Mutating a minibinder against a phage head-tail connector protein

The target is a phage gp6-like head-tail connector family protein from Piscirickettsia.

Target sequence: MIDLTRLKSHLRIEDHSEDDYLEFILAAALQAAEDYLDRVIVNNTDDLEAIENSVLINKSIEIAILMSAGHFYENRESTSTLTVKEVPMSTHFLLNPHRYLSV

Starting binder sequence: SPSMSIEEIQKIYFFLLKVLIDEDNEEAIKLIKQFMEQQNLPDEIKELFNKLIKALSDDDEEEIMDTLIDIFEFLEAILKKLKKSQ

Predicted structure:
């Protein structure tokens, strides 16, 4: 699963002054990905088997979360900006193959 | 060039998804080189693809992922320009 260290590396952030905010952004990006997929993202096969509509994390999902988090970080003028539904169009391309489509 | 269509951008996206699923660096390098030969890509994308090939050759996972994100963000910027010029 993507952690704070990986997000900071992606954004080239070396200090700790924004760690709480970055954790909030990472959680928001994860939630946005799960909302788009209509699935729960898990990092192990036990959870994959136990949770219906789950999907095992992979490189496509990781990139989508990092791009969404970077987008949220760069558009942090207010809390209401973090609730905007707009995400990079590329995240939809990365996530679409993993959407729950067998309804 | 502002002549790149949405369809041409989508072709690049689907190609990159194919590369990501394969998880074989040597096969990914081969596919990227073939795609670059078959497609008329902007110079900026060619440079990023060459950077991706280098990262794959070095098996540098963070650089591979960061370069892929750079490519997707570049394509995103082009798509935004196309939508604003409606």
């Amino acid at each position: 699963m993507i952690d704070l260290t990986r997000l900071k590396s992606h954004l080239r952030i070396e200090d700790h002054s924004e760690d709480d905010y970055l954790e909030f952004i990472l959680a928001a990006a994860l939630q946005a990905a799960e909302d788009y997929l209509d699935r729960v993202i898990v990092n192990n096969t036990d959870d994959l088997e136990a949770i219906e509509n789950s999907v095992l994390i992979n490189k496509s999902i990781e990139i989508a979360i990092l791009m969404s988090a970077g987008h949220f970080y760069e558009n942090r003028e207010s809390t209401s900006t973090l609730t905007v539904k707009e995400v990079p169009m590329s995240t939809h391309f990365l996530l679409n193959p993993h959407r729950y489509l067998s309804v | 060039s502002p002549s790149m269509s949405i369809e041409e951008i989508q072709k690049i996206y689907f190609f990159l998804l194919k590369v990501l699923i394969d998880e074989d660096n040597e096969e990914a390098i081969k596919l990227i080189k073939q795609f670059m030969e078959q497609q008329n890509l902007p110079d900026e994308i060619k440079e990023l693809f060459n950077k991706l090939i280098k990262a794959l050759s070095d098996d540098d996972e963070e650089e591979i992922m960061d370069t892929l994100i750079d490519i997707f963000e570049f394509l995103e910027a082009i798509l935004k320009k196309l939508k604003k010029s409606q």

All structures and binding outcomes here are a computer model's predictions, not measurements.

What happens when the starting binder takes Y to Q at position 13 and E to N at position 62? Predicted affinity increases, and both mutations are kept. Q13 still meets target F93 but lacks the tyrosine's hydrogen bond to target S90, while N62, like the glutamate, only grazes target R6. Binder M65 gains contact with target E62, but the contacts single out neither mutation as the cause.

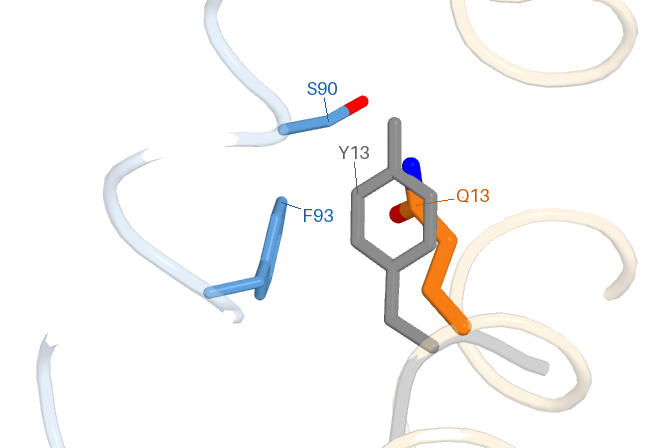
Y to Q at position 13 beside target S90 and F93, with the old side chain gray, the new one orange and target residues blue. Each close-up shows one of several predicted models, with close polar atoms joined by dashes; the discussion ignores those that don't recur across predictions.

How does F to P at position 14, in helix 1, fare? It is predicted to boost binding and is carried forward. Proline touches target F93 as phenylalanine did. Elsewhere, binder Q13 gains a hydrogen bond to target S90, and binder M65 and E73 reach target R6 and H10, respectively. Proline often distorts helices, so it may reseat the binder.

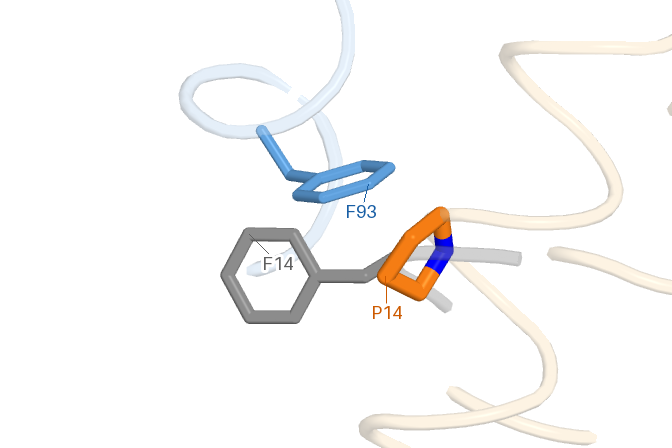
F to P at position 14, with target F93.

What about E to I at position 23 with D to E at position 66? Predicted affinity is about unchanged, and neither is kept. Loop position 23 has no lasting contact with the target, and either acid at position 66 in helix 4 hydrogen-bonds to target S9.

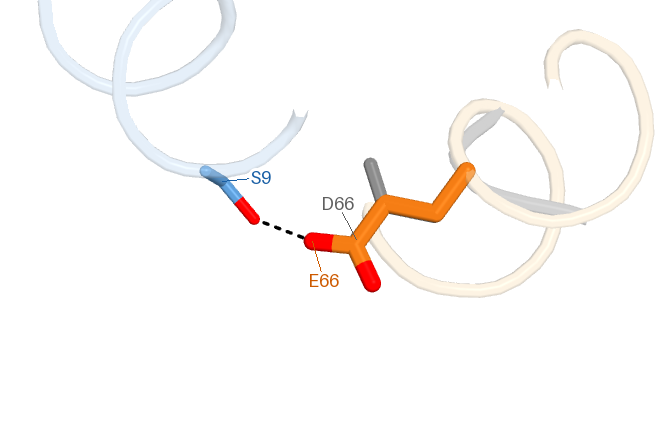
D to E at position 66, with target S9.

What follows from E to Q at position 73, E to Y at position 76 and L to V at position 79, all in helix 4? The variant is predicted to be severely damaging and is discarded. No reliable bound structure emerges. Binder E76 had hydrogen-bonded to target S90 and the backbone of target M89 and S90, so a bulky tyrosine there is a plausible, though unisolated, cause.

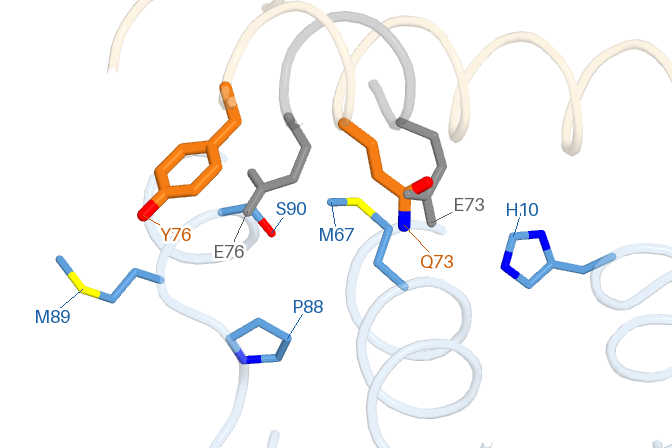
E to Y at position 76 and E to Q at position 73, with target H10, M67, P88, M89 and S90.

Does L to M at position 17, in helix 1, alter binding? It is predicted to be tolerated without benefit, so leucine stays. Methionine reaches beyond target F93 to target S60 and L94, but binder Q13 loses its hydrogen bond to target S90, perhaps offsetting the gain.

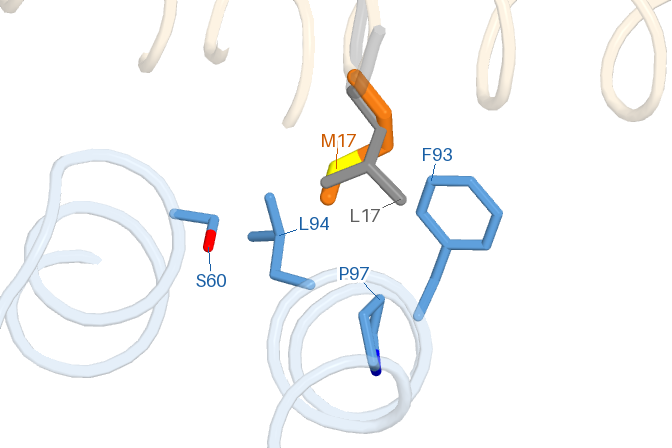
L to M at position 17, with target S60, F93, L94 and P97.

What does E to L at position 76 do alone? Predicted affinity decreases sharply, and the mutation is dropped. The binder can no longer be placed with confidence. Leucine's side chain cannot accept the hydrogen bonds that glutamate made at target M89 and S90, which suggests that they anchor the interface.

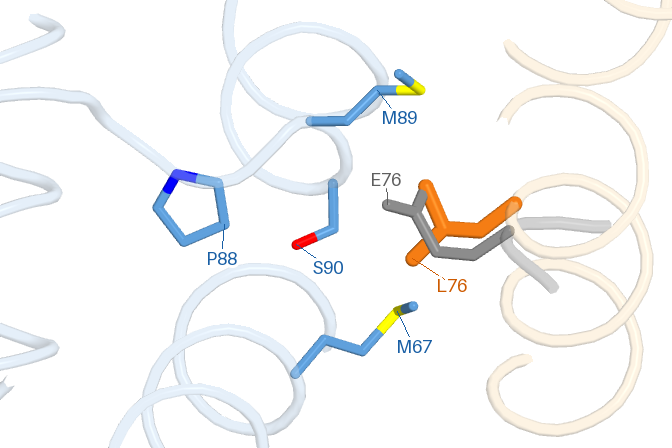
E to L at position 76, with target M67, P88, M89 and S90.

How do Q to N at position 13, E to S at position 61 and L to I at position 79 fare together? They are predicted to diminish binding and are not kept. N13 loses the hydrogen bond to target S90, S61 the salt bridge to target K59, and I79 a faint contact with target M89 and S90. New bonds to target R6 apparently do not compensate, though the blame cannot be divided.

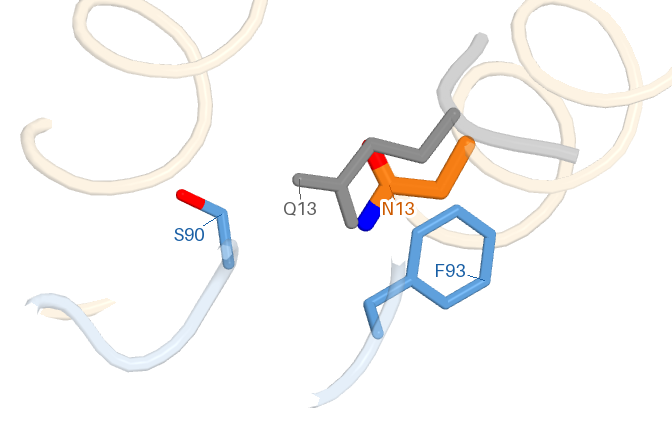
Q to N at position 13, with target S90 and F93.

And E to D at position 76? This variant is predicted to bind more tightly and becomes the best design so far. Aspartate gives up target P88 and the bond to the backbone of target M89, but still touches M89 and keeps the hydrogen bonds at target S90. Meanwhile target R6 gains a hydrogen bond with binder N62's backbone and a salt bridge with binder D66. The shorter acid may let helix 4 settle more favorably.

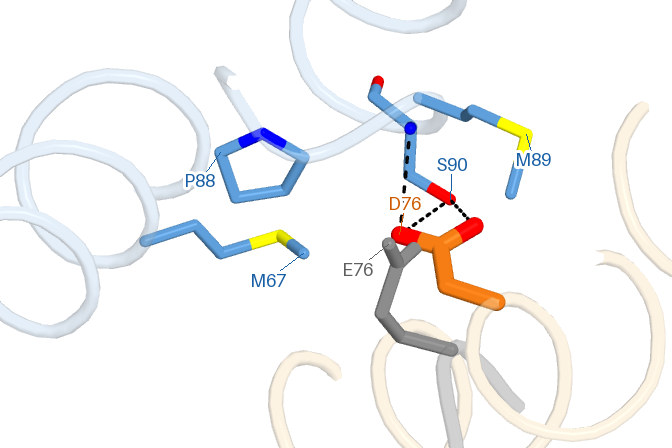
E to D at position 76, with target M67, P88, M89 and S90.

What comes of Q to K at position 13, I to V at position 69 and F to M at position 72? Predicted affinity decreases greatly, and none is kept. In helix 4, I69 had touched target H10, I63, L66 and M67, and F72 target M67, S90, F93 and L94. Trimming both may loosen this largely hydrophobic patch, but the complex is too uncertain to tell, and the lysine could contribute.

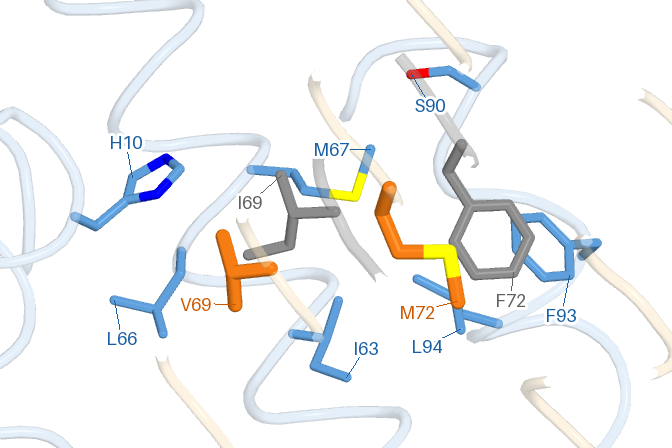
I to V at position 69 and F to M at position 72, with target H10, I63, L66, M67, S90, F93 and L94.

What is the effect of I to T at position 69? It is predicted to be damaging, so isoleucine remains. Threonine holds on to target H10 and I63 but loses L66 and M67, and the binder's bonds to target R6 disappear. A smaller, polar side chain seems poorly suited to these greasy neighbors.

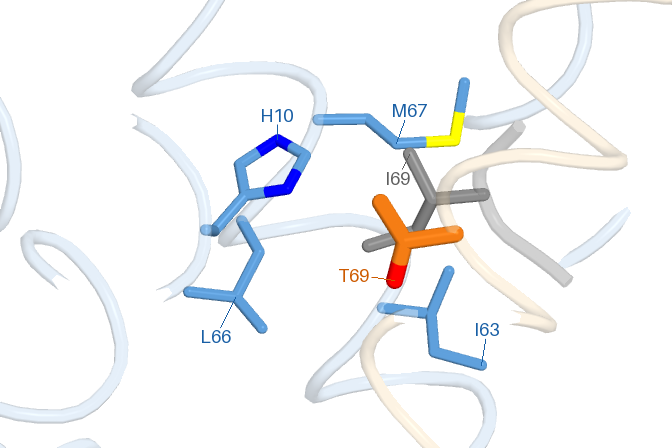
I to T at position 69, with target H10, I63, L66 and M67.

How about D to G at position 59 with E to D at position 61? Predicted binding holds steady, and neither is adopted. Loop position 59 forms no stable target contact. Binder D61 loses the salt bridge to target K59, suggesting that this pairing contributes little.

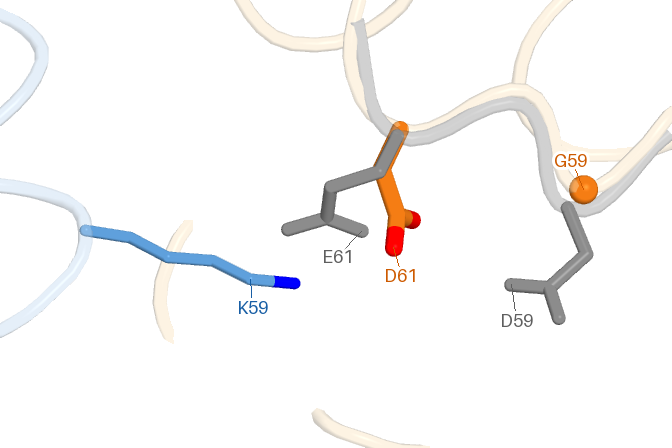
E to D at position 61 and D to G at position 59, with target K59.

What results from I to E at position 21, E to Q at position 61 and E to R at position 73? The combination is predicted to be advantageous and becomes the best design so far. Where binder E73 only brushed target M67, the long, positive R73 forms a salt bridge with target E74. That is a plausible explanation, since E21 makes no lasting contact and Q61 gives up the bridge to target K59, but no variant isolates it.

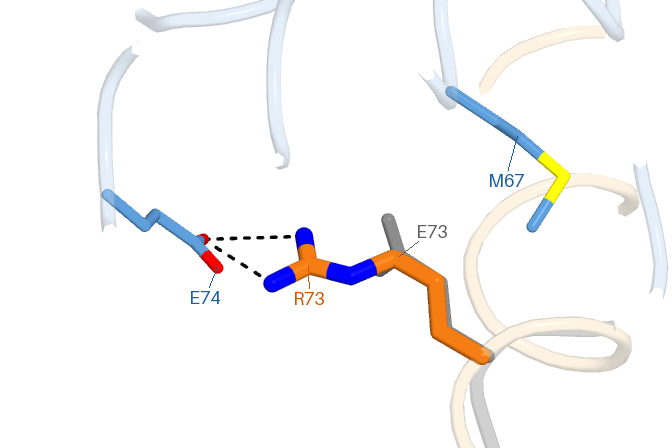
E to R at position 73, with target M67 and E74.

How does F to M at position 72 behave by itself? The variant is predicted to bind more weakly and is set aside. Methionine still meets target M67, S90 and L94 but misses F93, so the broad aromatic ring probably fills this site better. The loss is milder than when positions 13 and 69 changed too.

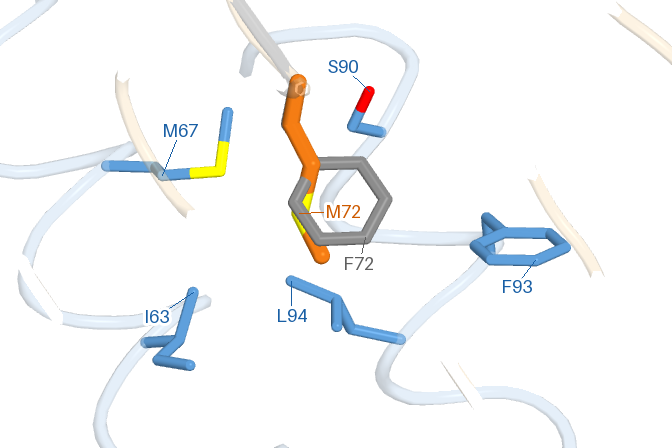
F to M at position 72, with target I63, M67, S90, F93 and L94.

What does L to V at position 20, in helix 1, do? It is predicted to be neutral, and leucine is retained. Both residues rest against target K59, S60 and I63, so the smaller one appears sufficient. Binder K51 no longer sits near the similarly charged target R12, to no evident benefit.

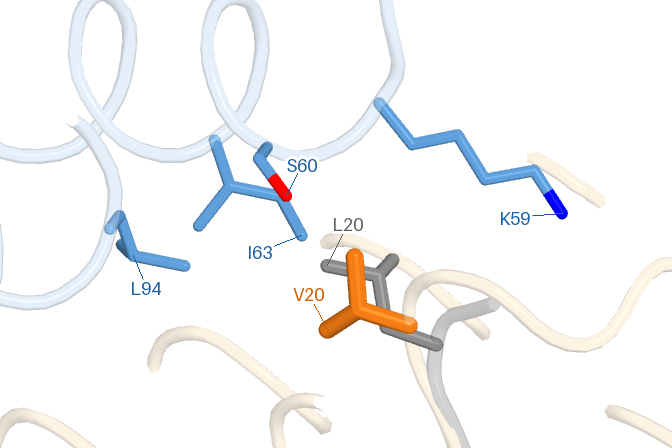
L to V at position 20, with target K59, S60, I63 and L94.

What if I to V at position 9 and I to V at position 69 accompany L to V at position 20? The set is predicted to be tolerated, with no gain, and is not kept. Position 9 has no stable target contact, and V20 still meets target K59 and I63. V69 preserves isoleucine's contacts, suggesting that the similarly sized threonine suffered from its polarity.

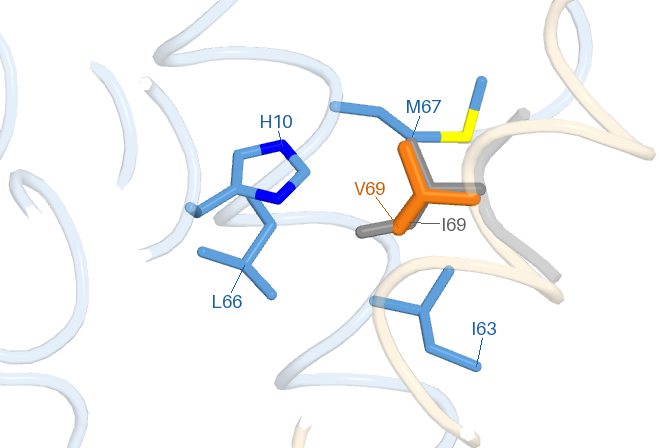
I to V at position 69, with target H10, I63, L66 and M67.

Does E to D at position 47 alter binding? Predicted affinity stays about level, and glutamate remains. Neither acid at this helix 3 position steadily engages the target.

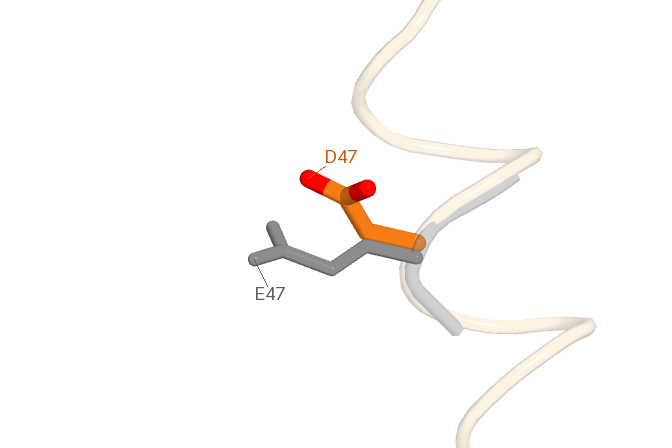
E to D at position 47, with no target residue near enough to draw.

The best design overall is predicted to bind far more tightly than the start, with a confidently modelled interface. It carries Q13, P14, E21, Q61, N62, R73 and D76.

Final sequence: SPSMSIEEIQKIQPFLLKVLEDEDNEEAIKLIKQFMEQQNLPDEIKELFNKLIKALSDDDQNEIMDTLIDIFRFLDAILKKLKKSQ

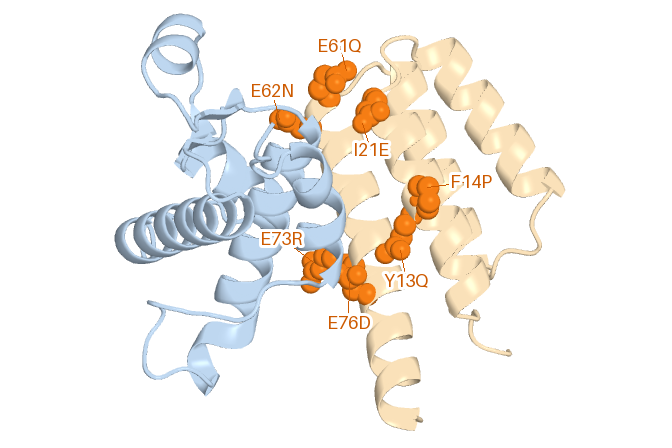
The final complex, with the target pale blue, the binder pale orange and side chains that differ from the start as orange spheres.

Against this target, the predictions favor a hydrophobic center with polar anchors around it, mostly on helix 4. Binder position 69 suits a nonpolar isoleucine or valine against target I63, L66 and M67, and position 72 suits phenylalanine against target M67, F93 and L94. Binder L20, M65 and L68 also cover target I63, while binder Q13 and L17 meet target F93. Positions 17 and 20 tolerate similar hydrophobic residues, and proline is favored over phenylalanine at 14, perhaps indirectly.

Around that center, the predictions favor an acid at position 76, preferably aspartate, bonding to target S90. The best design also pairs N62 and D66 with target R6, and R73 with target E74, whereas a salt bridge to target K59 appears dispensable. They disfavor a hydrophobic replacement at 76, a polar one at 69 and loss of the ring at 72.